The starting design is a 64-residue minibinder with three helices, modelled against an SMI1/KNR4 family protein from Vagococcus.

Target sequence: MNEWQIDSLASLDDNVSSFKEFIKSQSIYELDNYFILEYPRIERIFQLTLDQLHYADTLPKDFLLANDAQVVAMTIDGDFIVANDFHTWVIERSFYIEDIECFILPINKWWIAYFNQTLSSSILSL

Starting design: MSVVELARVEAILRRIMSSEDYAALRERSRELARRVRGGGIEAVERMVRELSDAQREELIRRLQ

Folding the sequences together gives this model.
């Protein structure tokens, strides 16, 4: 938790790769007994979920590629945090496309908002 | 239930439940998830247990 201090996050470039490299360098695998950040594992779970869903009202299979986005976290409820260099999405565990929450924030700023308790979501337990 | 299985179950429930019943499930699941971390999964698992026999048979058929 304290390894994630807001000053450290604010000093990162706004891109997703810088954030994920920081998380790996700090050996952070989870946060607040809620978020899971084990990247090979959660990326695999995300892709497997996409591969199993065959409905037009769920997340498109090309969502990550189309948005130049990466999986950043999963919650213990199975919700996903996904980001590119400019936006952060919260994808509810059923992948229902109408429930996706989009924030115009790069991932480092999204986490700063989480720590400052200024983030609002109808999906996450904040 | 695994995260992958849960996603499949919820997608099927949206198809087999009335839109009113599904909207109520989603609202209850989100309310519980906001109160208790992990509560959203519990709400869905409870709903599966409360399905009618016909709905449960249909869910099982679609999961295959």
């Amino acid at each position: 938790m304290n390894e994630w201090q807001i000053d450290s996050l604010a000093s990162l470039d706004d891109n997703v790769s810088s954030f994920k490299e920081f998380i790996k360098s700090q050996s952070i695998y989870e946060l607040d007994n809620y978020f899971i950040l084990e990247y090979p594992r959660i990326e695999r779970i995300f892709q497997l979920t996409l591969d199993q869903l065959h409905y037009a009202d769920t997340l498109p299979k090309d969502f990550l590629l189309a948005n130049d986005a990466q999986v950043v976290a999963m919650t213990i409820d199975g919700d996903f945090i996904v980001a590119n260099d400019f936006h952060t999405w919260v994808i509810e565990r059923s992948f229902y496309i109408e429930d996706i929450e989009c924030f115009i924030l790069p991932i480092n700023k999204w986490w700063i908002a989480y720590f400052n308790q200024t983030l609002s979501s109808s999906i996450l337990s904040l | 239930m695994s995260v992958v299985e849960l996603a499949r179950v919820e997608a099927i429930l949206r198809r087999i439940m009335s839109s009113e019943d599904y909207a109520a499930l989603r609202e209850r699941s989100r309310e519980l998830a906001r109160r208790v971390r992990g509560g959203g999964i519990e709400a869905v698992e409870r709903m599966v247990r409360e399905l009618s026999d016909a709905q449960r048979e249909e869910l099982i058929r679609r999961l295959q």

Helix 1 lies along the target's I45, L48, Q52 and Y55. Helix 2 faces target R93, D99 and S122, while the following loop and the start of helix 3 meet target Y34, Y114, S125 and D77. All structures and binding effects here come from computation, not experiment. Each design is made from the best one so far, the incumbent, and compared with it.

## Helix 1 and the loop

What does V4->R + G38->A do? The binder's V4 rests against target L48 and Q52, and G38 makes a backbone hydrogen bond to target D77.

The pair is predicted to destabilize the complex severely. No reliable bound arrangement emerges, so there are no new contacts to interpret. Charge beside a leucine or a methyl group in a tight turn could be responsible.

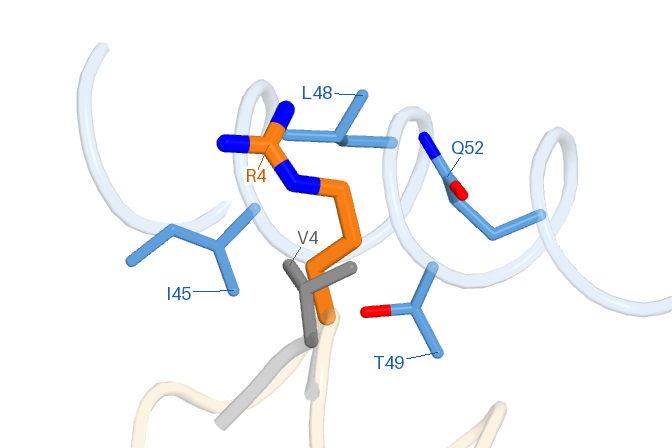
V4->R laid onto the earlier pose near target I45, L48, T49 and Q52, with the old side chain gray, the new one orange and target residues blue. These views use one predicted model apiece and draw its polar contacts as dashes; a bond that most other predictions lack is treated as absent in the text.

## Two alanines in helix 1

How does V4->A + L6->A fare? V4 touches target L48 and Q52, and L6 leans on target R93.

Predicted affinity is lower. A4 keeps only L48, and A6 hardly reaches R93. Lost nonpolar packing is the likely cost, though the two mutations cannot be separated.

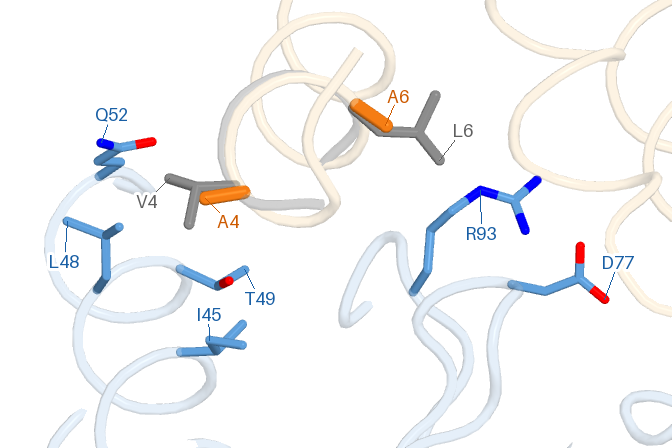
V4->A + L6->A with target I45, L48, T49, Q52, D77 and R93.

## Positions 14 and 29

What follows from R14->Q + S29->G? In helix 1, R14 forms a salt bridge with target D57 and lies against Y96. In helix 2, S29 hydrogen-bonds to target R93.

Predicted affinity is about the same, and the incumbent stays. G29 only grazes R93, but Q14 settles against target Y55 and makes a backbone hydrogen bond to it, which may offset the losses.

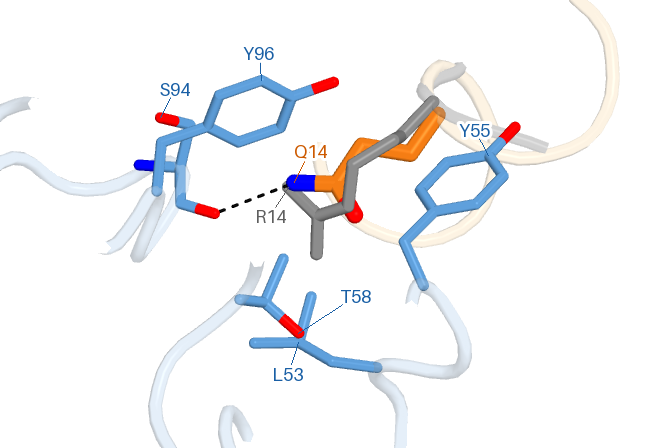
R14->Q, with the old binder laid onto the new pose, near target Y55, S94 and Y96.

## The start of helix 3

What about I41->K? The binder's I41 sits against target D77 and hydrogen-bonds to it through the backbone.

This mutation is predicted to stabilize the complex, and the design becomes the incumbent. K41 keeps both contacts, and binder R14 gains a hydrogen bond to target S94. A positive side chain plausibly suits the acidic D77 better than isoleucine does, although no salt bridge appears.

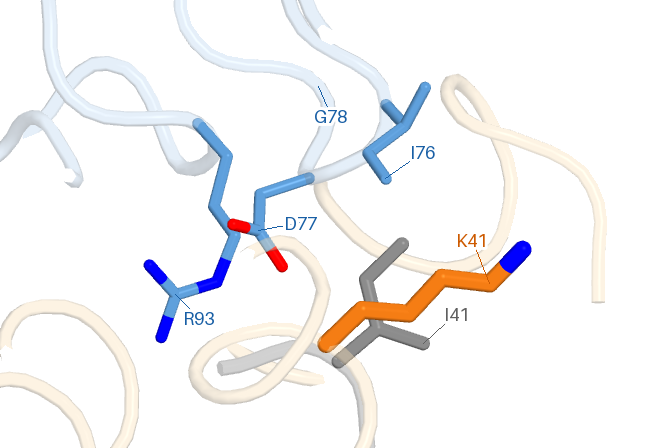
I41->K with target I76, D77, G78 and R93.

## Serine in the loop

What happens with R37->S? The binder's R37 lies against target Y34 and S125, hydrogen-bonding to Y114 and to the S125 backbone.

The design is expected to be a much weaker binder. S37 merely brushes target I76, and binder G40 and K41 lose their backbone bonds to D77. Losing the arginine's contacts seems to unsettle the neighbouring turn too.

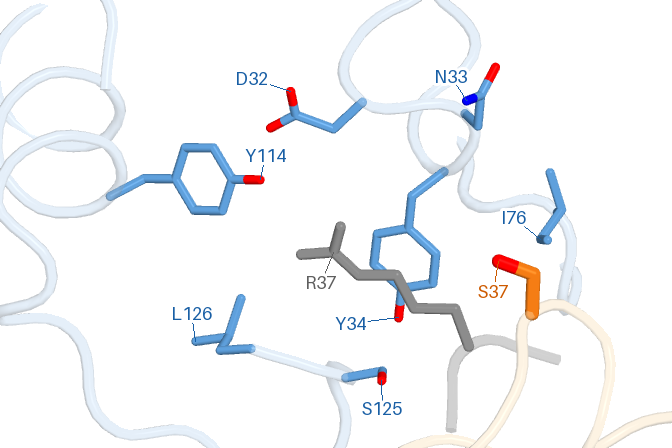
R37->S with target Y34, I76, Y114 and S125.

## Glutamate in the loop

How does R37->E compare, reversing the charge of the residue that meets target Y34, Y114 and S125?

Predicted affinity falls sharply. E37 rests on target I76 instead, and binder G38 loses its bond to D77. A carboxylate cannot donate a hydrogen bond to a backbone carbonyl, and it may also be unwelcome near D77.

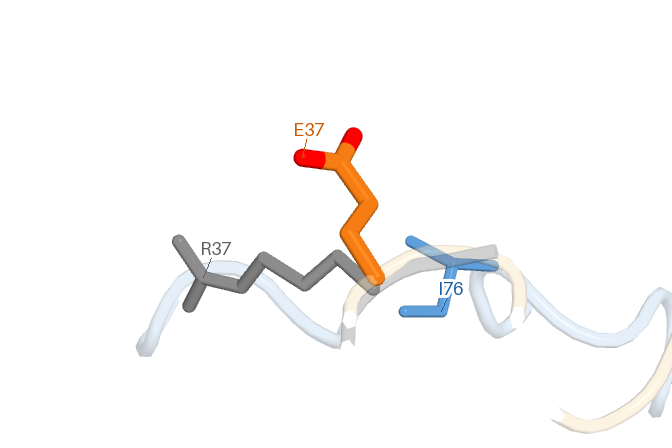
R37->E beside target I76, with the old binder laid onto the new pose.

## Two arginines in helix 2

What does R30->P + R34->K bring? In the incumbent, R30 forms a salt bridge with target D99, while R34 only skims target S125.

The complex is predicted to be strongly destabilized, and no dependable pose is found. Proline is the likelier cause, since it removes the charge and disrupts helical hydrogen bonding, but neither mutation is tested alone.

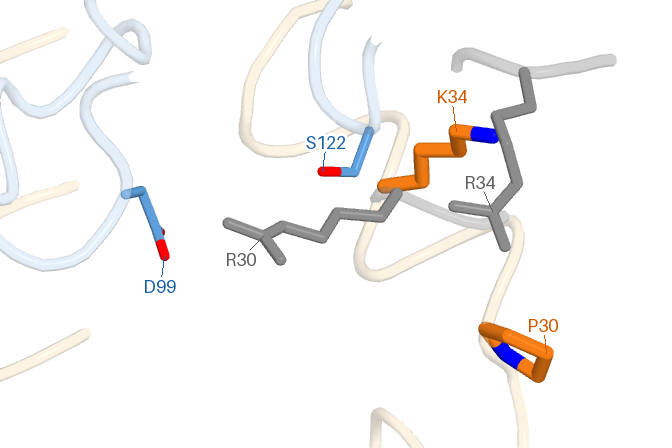
R30->P + R34->K laid onto the earlier pose, near target D99 and S122.

## Asparagine at 14

What is the effect of R14->N? The binder's R14 now pairs with target D57, hydrogen-bonds to S94 and touches Y96.

A weaker binder is expected. N14 makes only faint contact with target Y55 and Y96. The earlier glutamine design also lacked the charge yet held level, so reach may matter more here, though that design carried a second mutation.

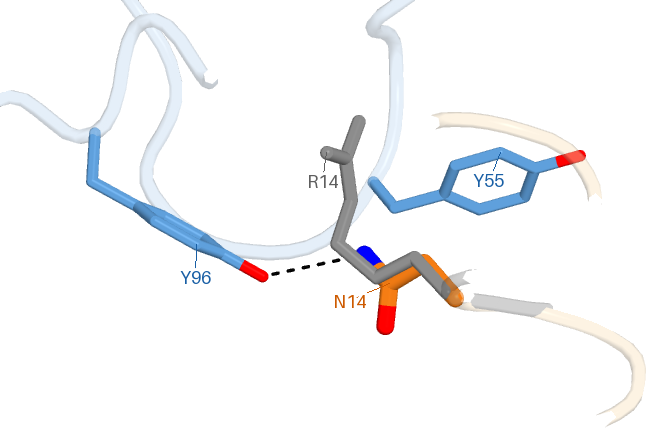
R14->N near target Y55 and Y96, with the old binder laid onto the new pose.

## Positions 10 and 39

Where does E10->D + G39->Y lead? E10, in helix 1, forms a salt bridge with target R93 and touches S94, but lies close to the like-charged E92. G39, opening helix 3, scarcely meets target D77.

Predicted affinity is essentially unchanged, so neither mutation is kept. The shorter D10 retains only S94, giving up both attraction and repulsion. Y39 gains a backbone bond to D77 as binder K41 loses one. These trades may cancel.

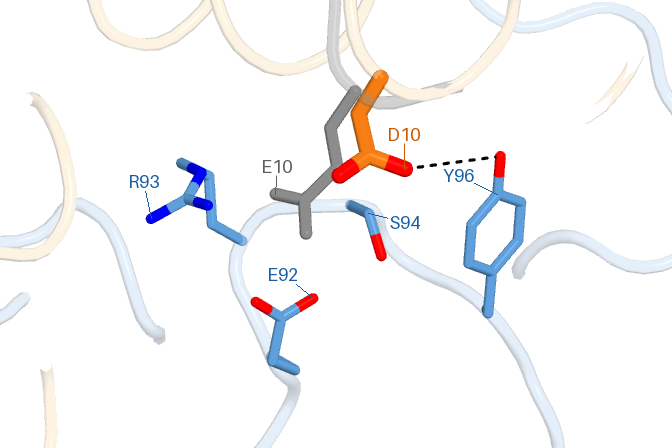
E10->D with target E92, R93, S94 and Y96.

## Positions 4 and 39

What comes of V4->Y + G39->K? V4 contacts target L48 and Q52, and G39 sits at the edge of target D77.

The design is expected to bind about as well as the incumbent, which remains. Y4 adds target T49 and K39 makes a backbone bond to D77, while binder V3, L6 and R8 each lose a contact. There appears to be room for a ring at position 4, without a net benefit in this pair.

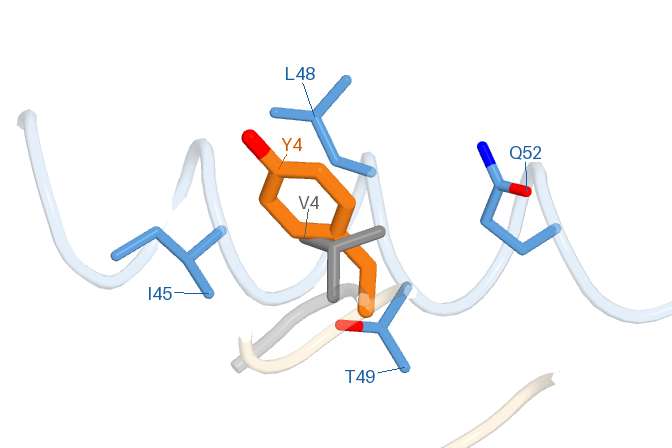
V4->Y with target I45, L48, T49 and Q52.

## Phenylalanine in the loop

How does R37->F behave where the arginine touches target Y34 and bonds to Y114 and S125?

It is predicted to destabilize the complex greatly. F37 moves onto target I76, and binder K41 loses hold of D77. The ring has bulk but no hydrogen-bond donor, and apparently cannot hold the arginine's site.

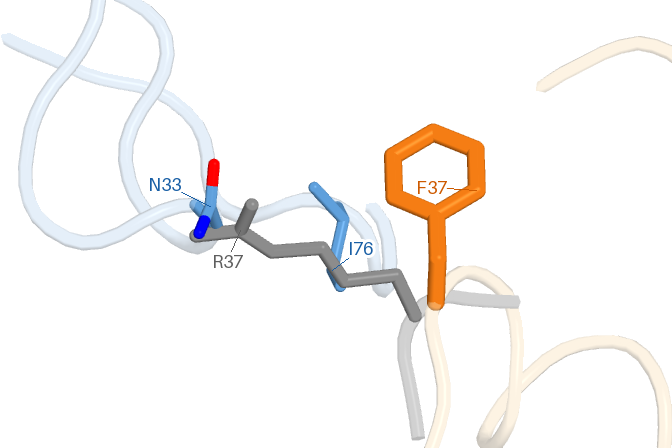
R37->F near target N33 and I76, with the old binder laid onto the new pose.

## Position 22

What does Y22->M change? This helix 2 tyrosine has only a glancing contact with target S94.

Predicted affinity drops. M22 makes no consistent contact with the target, but so small a loss hardly explains the result. The ring may help support the binder's own fold.

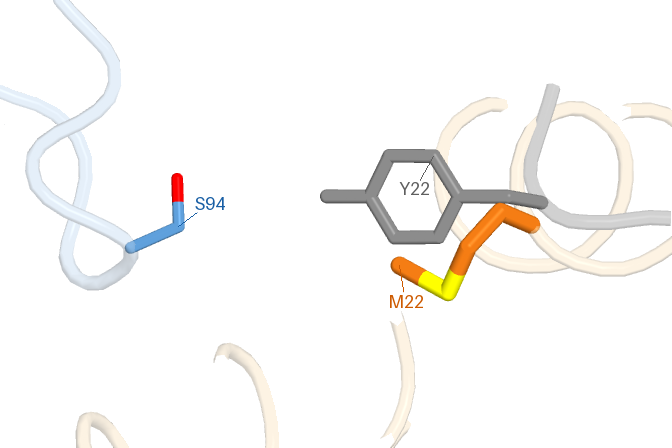
Y22->M beside target S94.

## Alanine in the loop

And R37->A, which trims the side chain serving target Y34, Y114 and S125 to a methyl group?

The design is expected to be a weaker binder, though by less than with serine, glutamate or phenylalanine. A37 loses Y114 but still touches Y34 and makes a backbone bond to S125. Staying at this site probably limits the damage.

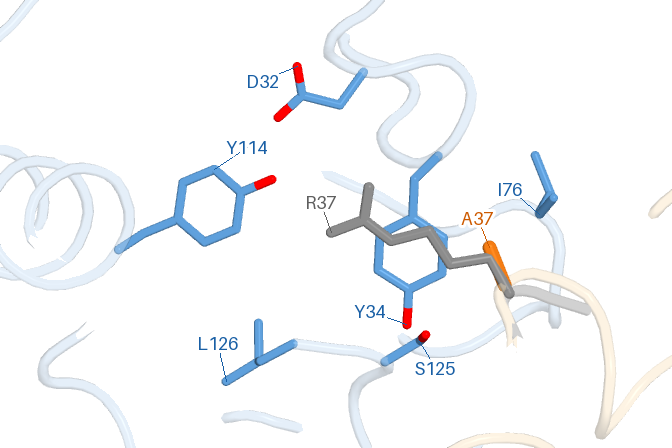
R37->A with target Y34, I76, Y114 and S125.

## Position 3

What happens with V3->A? Near the start of helix 1, V3 nestles against target I45, M74 and G78.

Predicted affinity is higher, making this the new incumbent. A3 touches the same residues only lightly, so the contacts do not explain the gain. Alanine may relieve crowding, and it generally favors helices more than valine does.

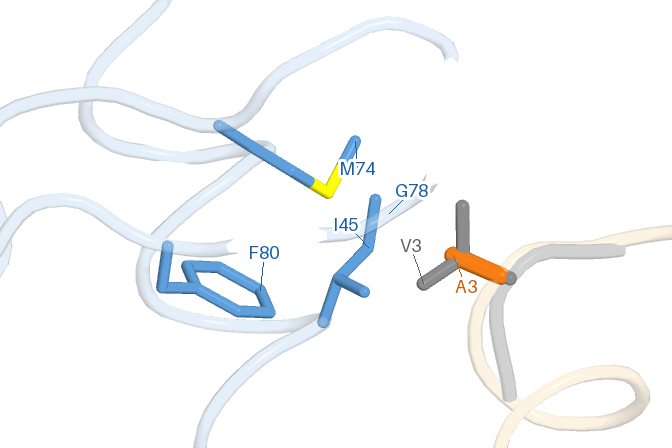
V3->A with target I45, M74, G78 and F80.

## The middle of helix 1

How does R8->L + I12->V turn out? R8 lies against target Q52 and hydrogen-bonds to it, while I12 just grazes target Y55.

Together they are predicted to stabilize the complex, and both join the incumbent. The pose shifts: L8 meets target L48 and makes a backbone bond to T49, and V12 rests on Q52. Binder S2 gains a hydrogen bond to target R41, while V4 leaves L48 and Q52 and reaches I36. A better nonpolar fit along the helix is plausible, but neither mutation can be credited alone.

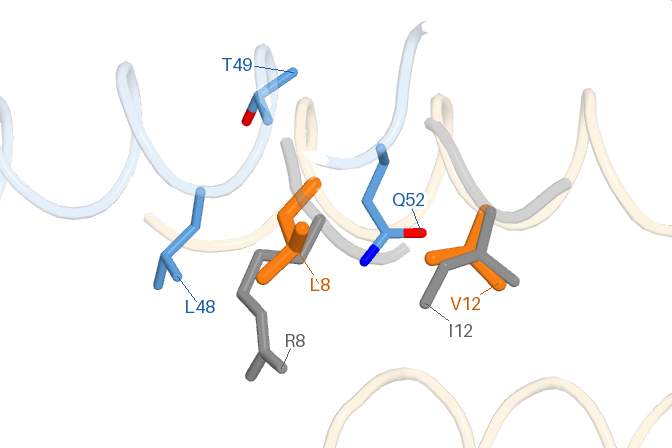
R8->L + I12->V near target L48, T49 and Q52, with the old binder laid onto the new pose.

## Positions 5 and 37

What results from E5->H + R37->K? E5, in helix 1, lightly touches target I45. R37 meets target Y34 and bonds to Y114 and the S125 backbone.

Predicted affinity holds steady, and the incumbent is retained. H5 rests on I45, while binder S2 and V4 lose contacts. K37 gives up Y114 but keeps Y34 and S125, suggesting that another long, positive donor can serve here, at least alongside H5.

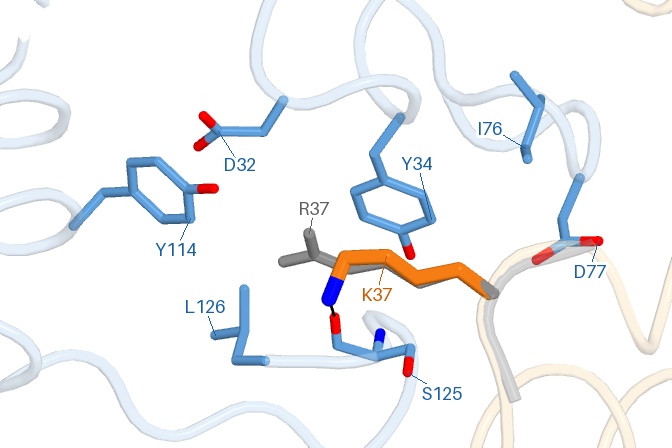
R37->K with target Y34, D77, Y114 and S125.

## Lysine at 15

What does R15->K do? In the shifted helix 1, R15 lies against target Q52 and hydrogen-bonds to it.

No real change in stability is predicted, and the arginine stays. K15 preserves both contacts and adds a bond to the Q52 backbone. Either long donor seems to suit this glutamine.

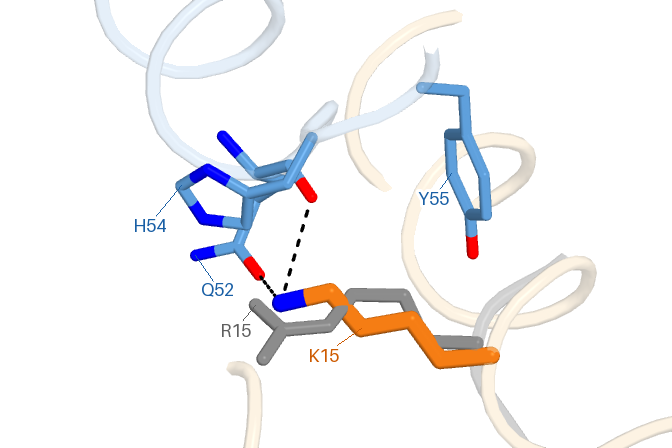
R15->K with target Q52, H54 and Y55.

## Leucine at 26

How does R26->L fare? In helix 2, R26 lies across target S94 and Y96, hydrogen-bonds to S94 and forms a salt bridge with D99.

A far weaker binder is expected. L26 keeps the packing but neither polar interaction, and binder L6 comes away from target D77, G78 and R93. The charged tip probably helps anchor the whole pose.

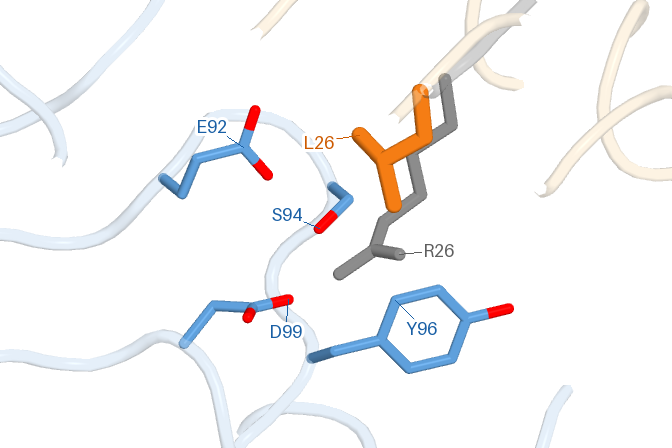
R26->L with target E92, S94, Y96 and D99.

## What this target wants

The best design carries V3->A + R8->L + I12->V + I41->K. Its interface is modelled with confidence, and its predicted affinity is much higher than the starting design's.

Final design: MSAVELALVEAVLRRIMSSEDYAALRERSRELARRVRGGGKEAVERMVRELSDAQREELIRRLQ

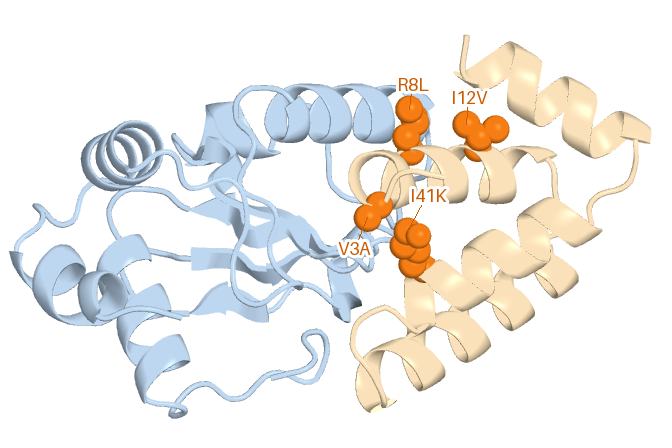
The final complex, with the target pale blue, the binder pale orange and side chains that differ from the start as orange spheres.

The predictions favor long, positive side chains at two binder positions. Position 26 wants arginine to reach target S94 and D99. Position 37 wants arginine, or perhaps lysine, at target Y34 and S125. Binder R14 and R30 add salt bridges to target D57 and D99, and either arginine or lysine at 15 serves target Q52.

Along helix 1, the predictions favor alanine at 3, nonpolar packing at 4 and 6, and leucine at 8 paired with valine at 12, facing target L48 and Q52. Around target D77, they favor a turn at binder positions 38 to 41 that offers backbone hydrogen bonds, with lysine at 41.

They argue against small, acidic or aromatic residues at 37, leucine at 26, asparagine at 14 and methionine at 22. Alanines at both 4 and 6, arginine at 4 with alanine at 38, and proline at 30 with lysine at 34 are also disfavored, though only as pairs.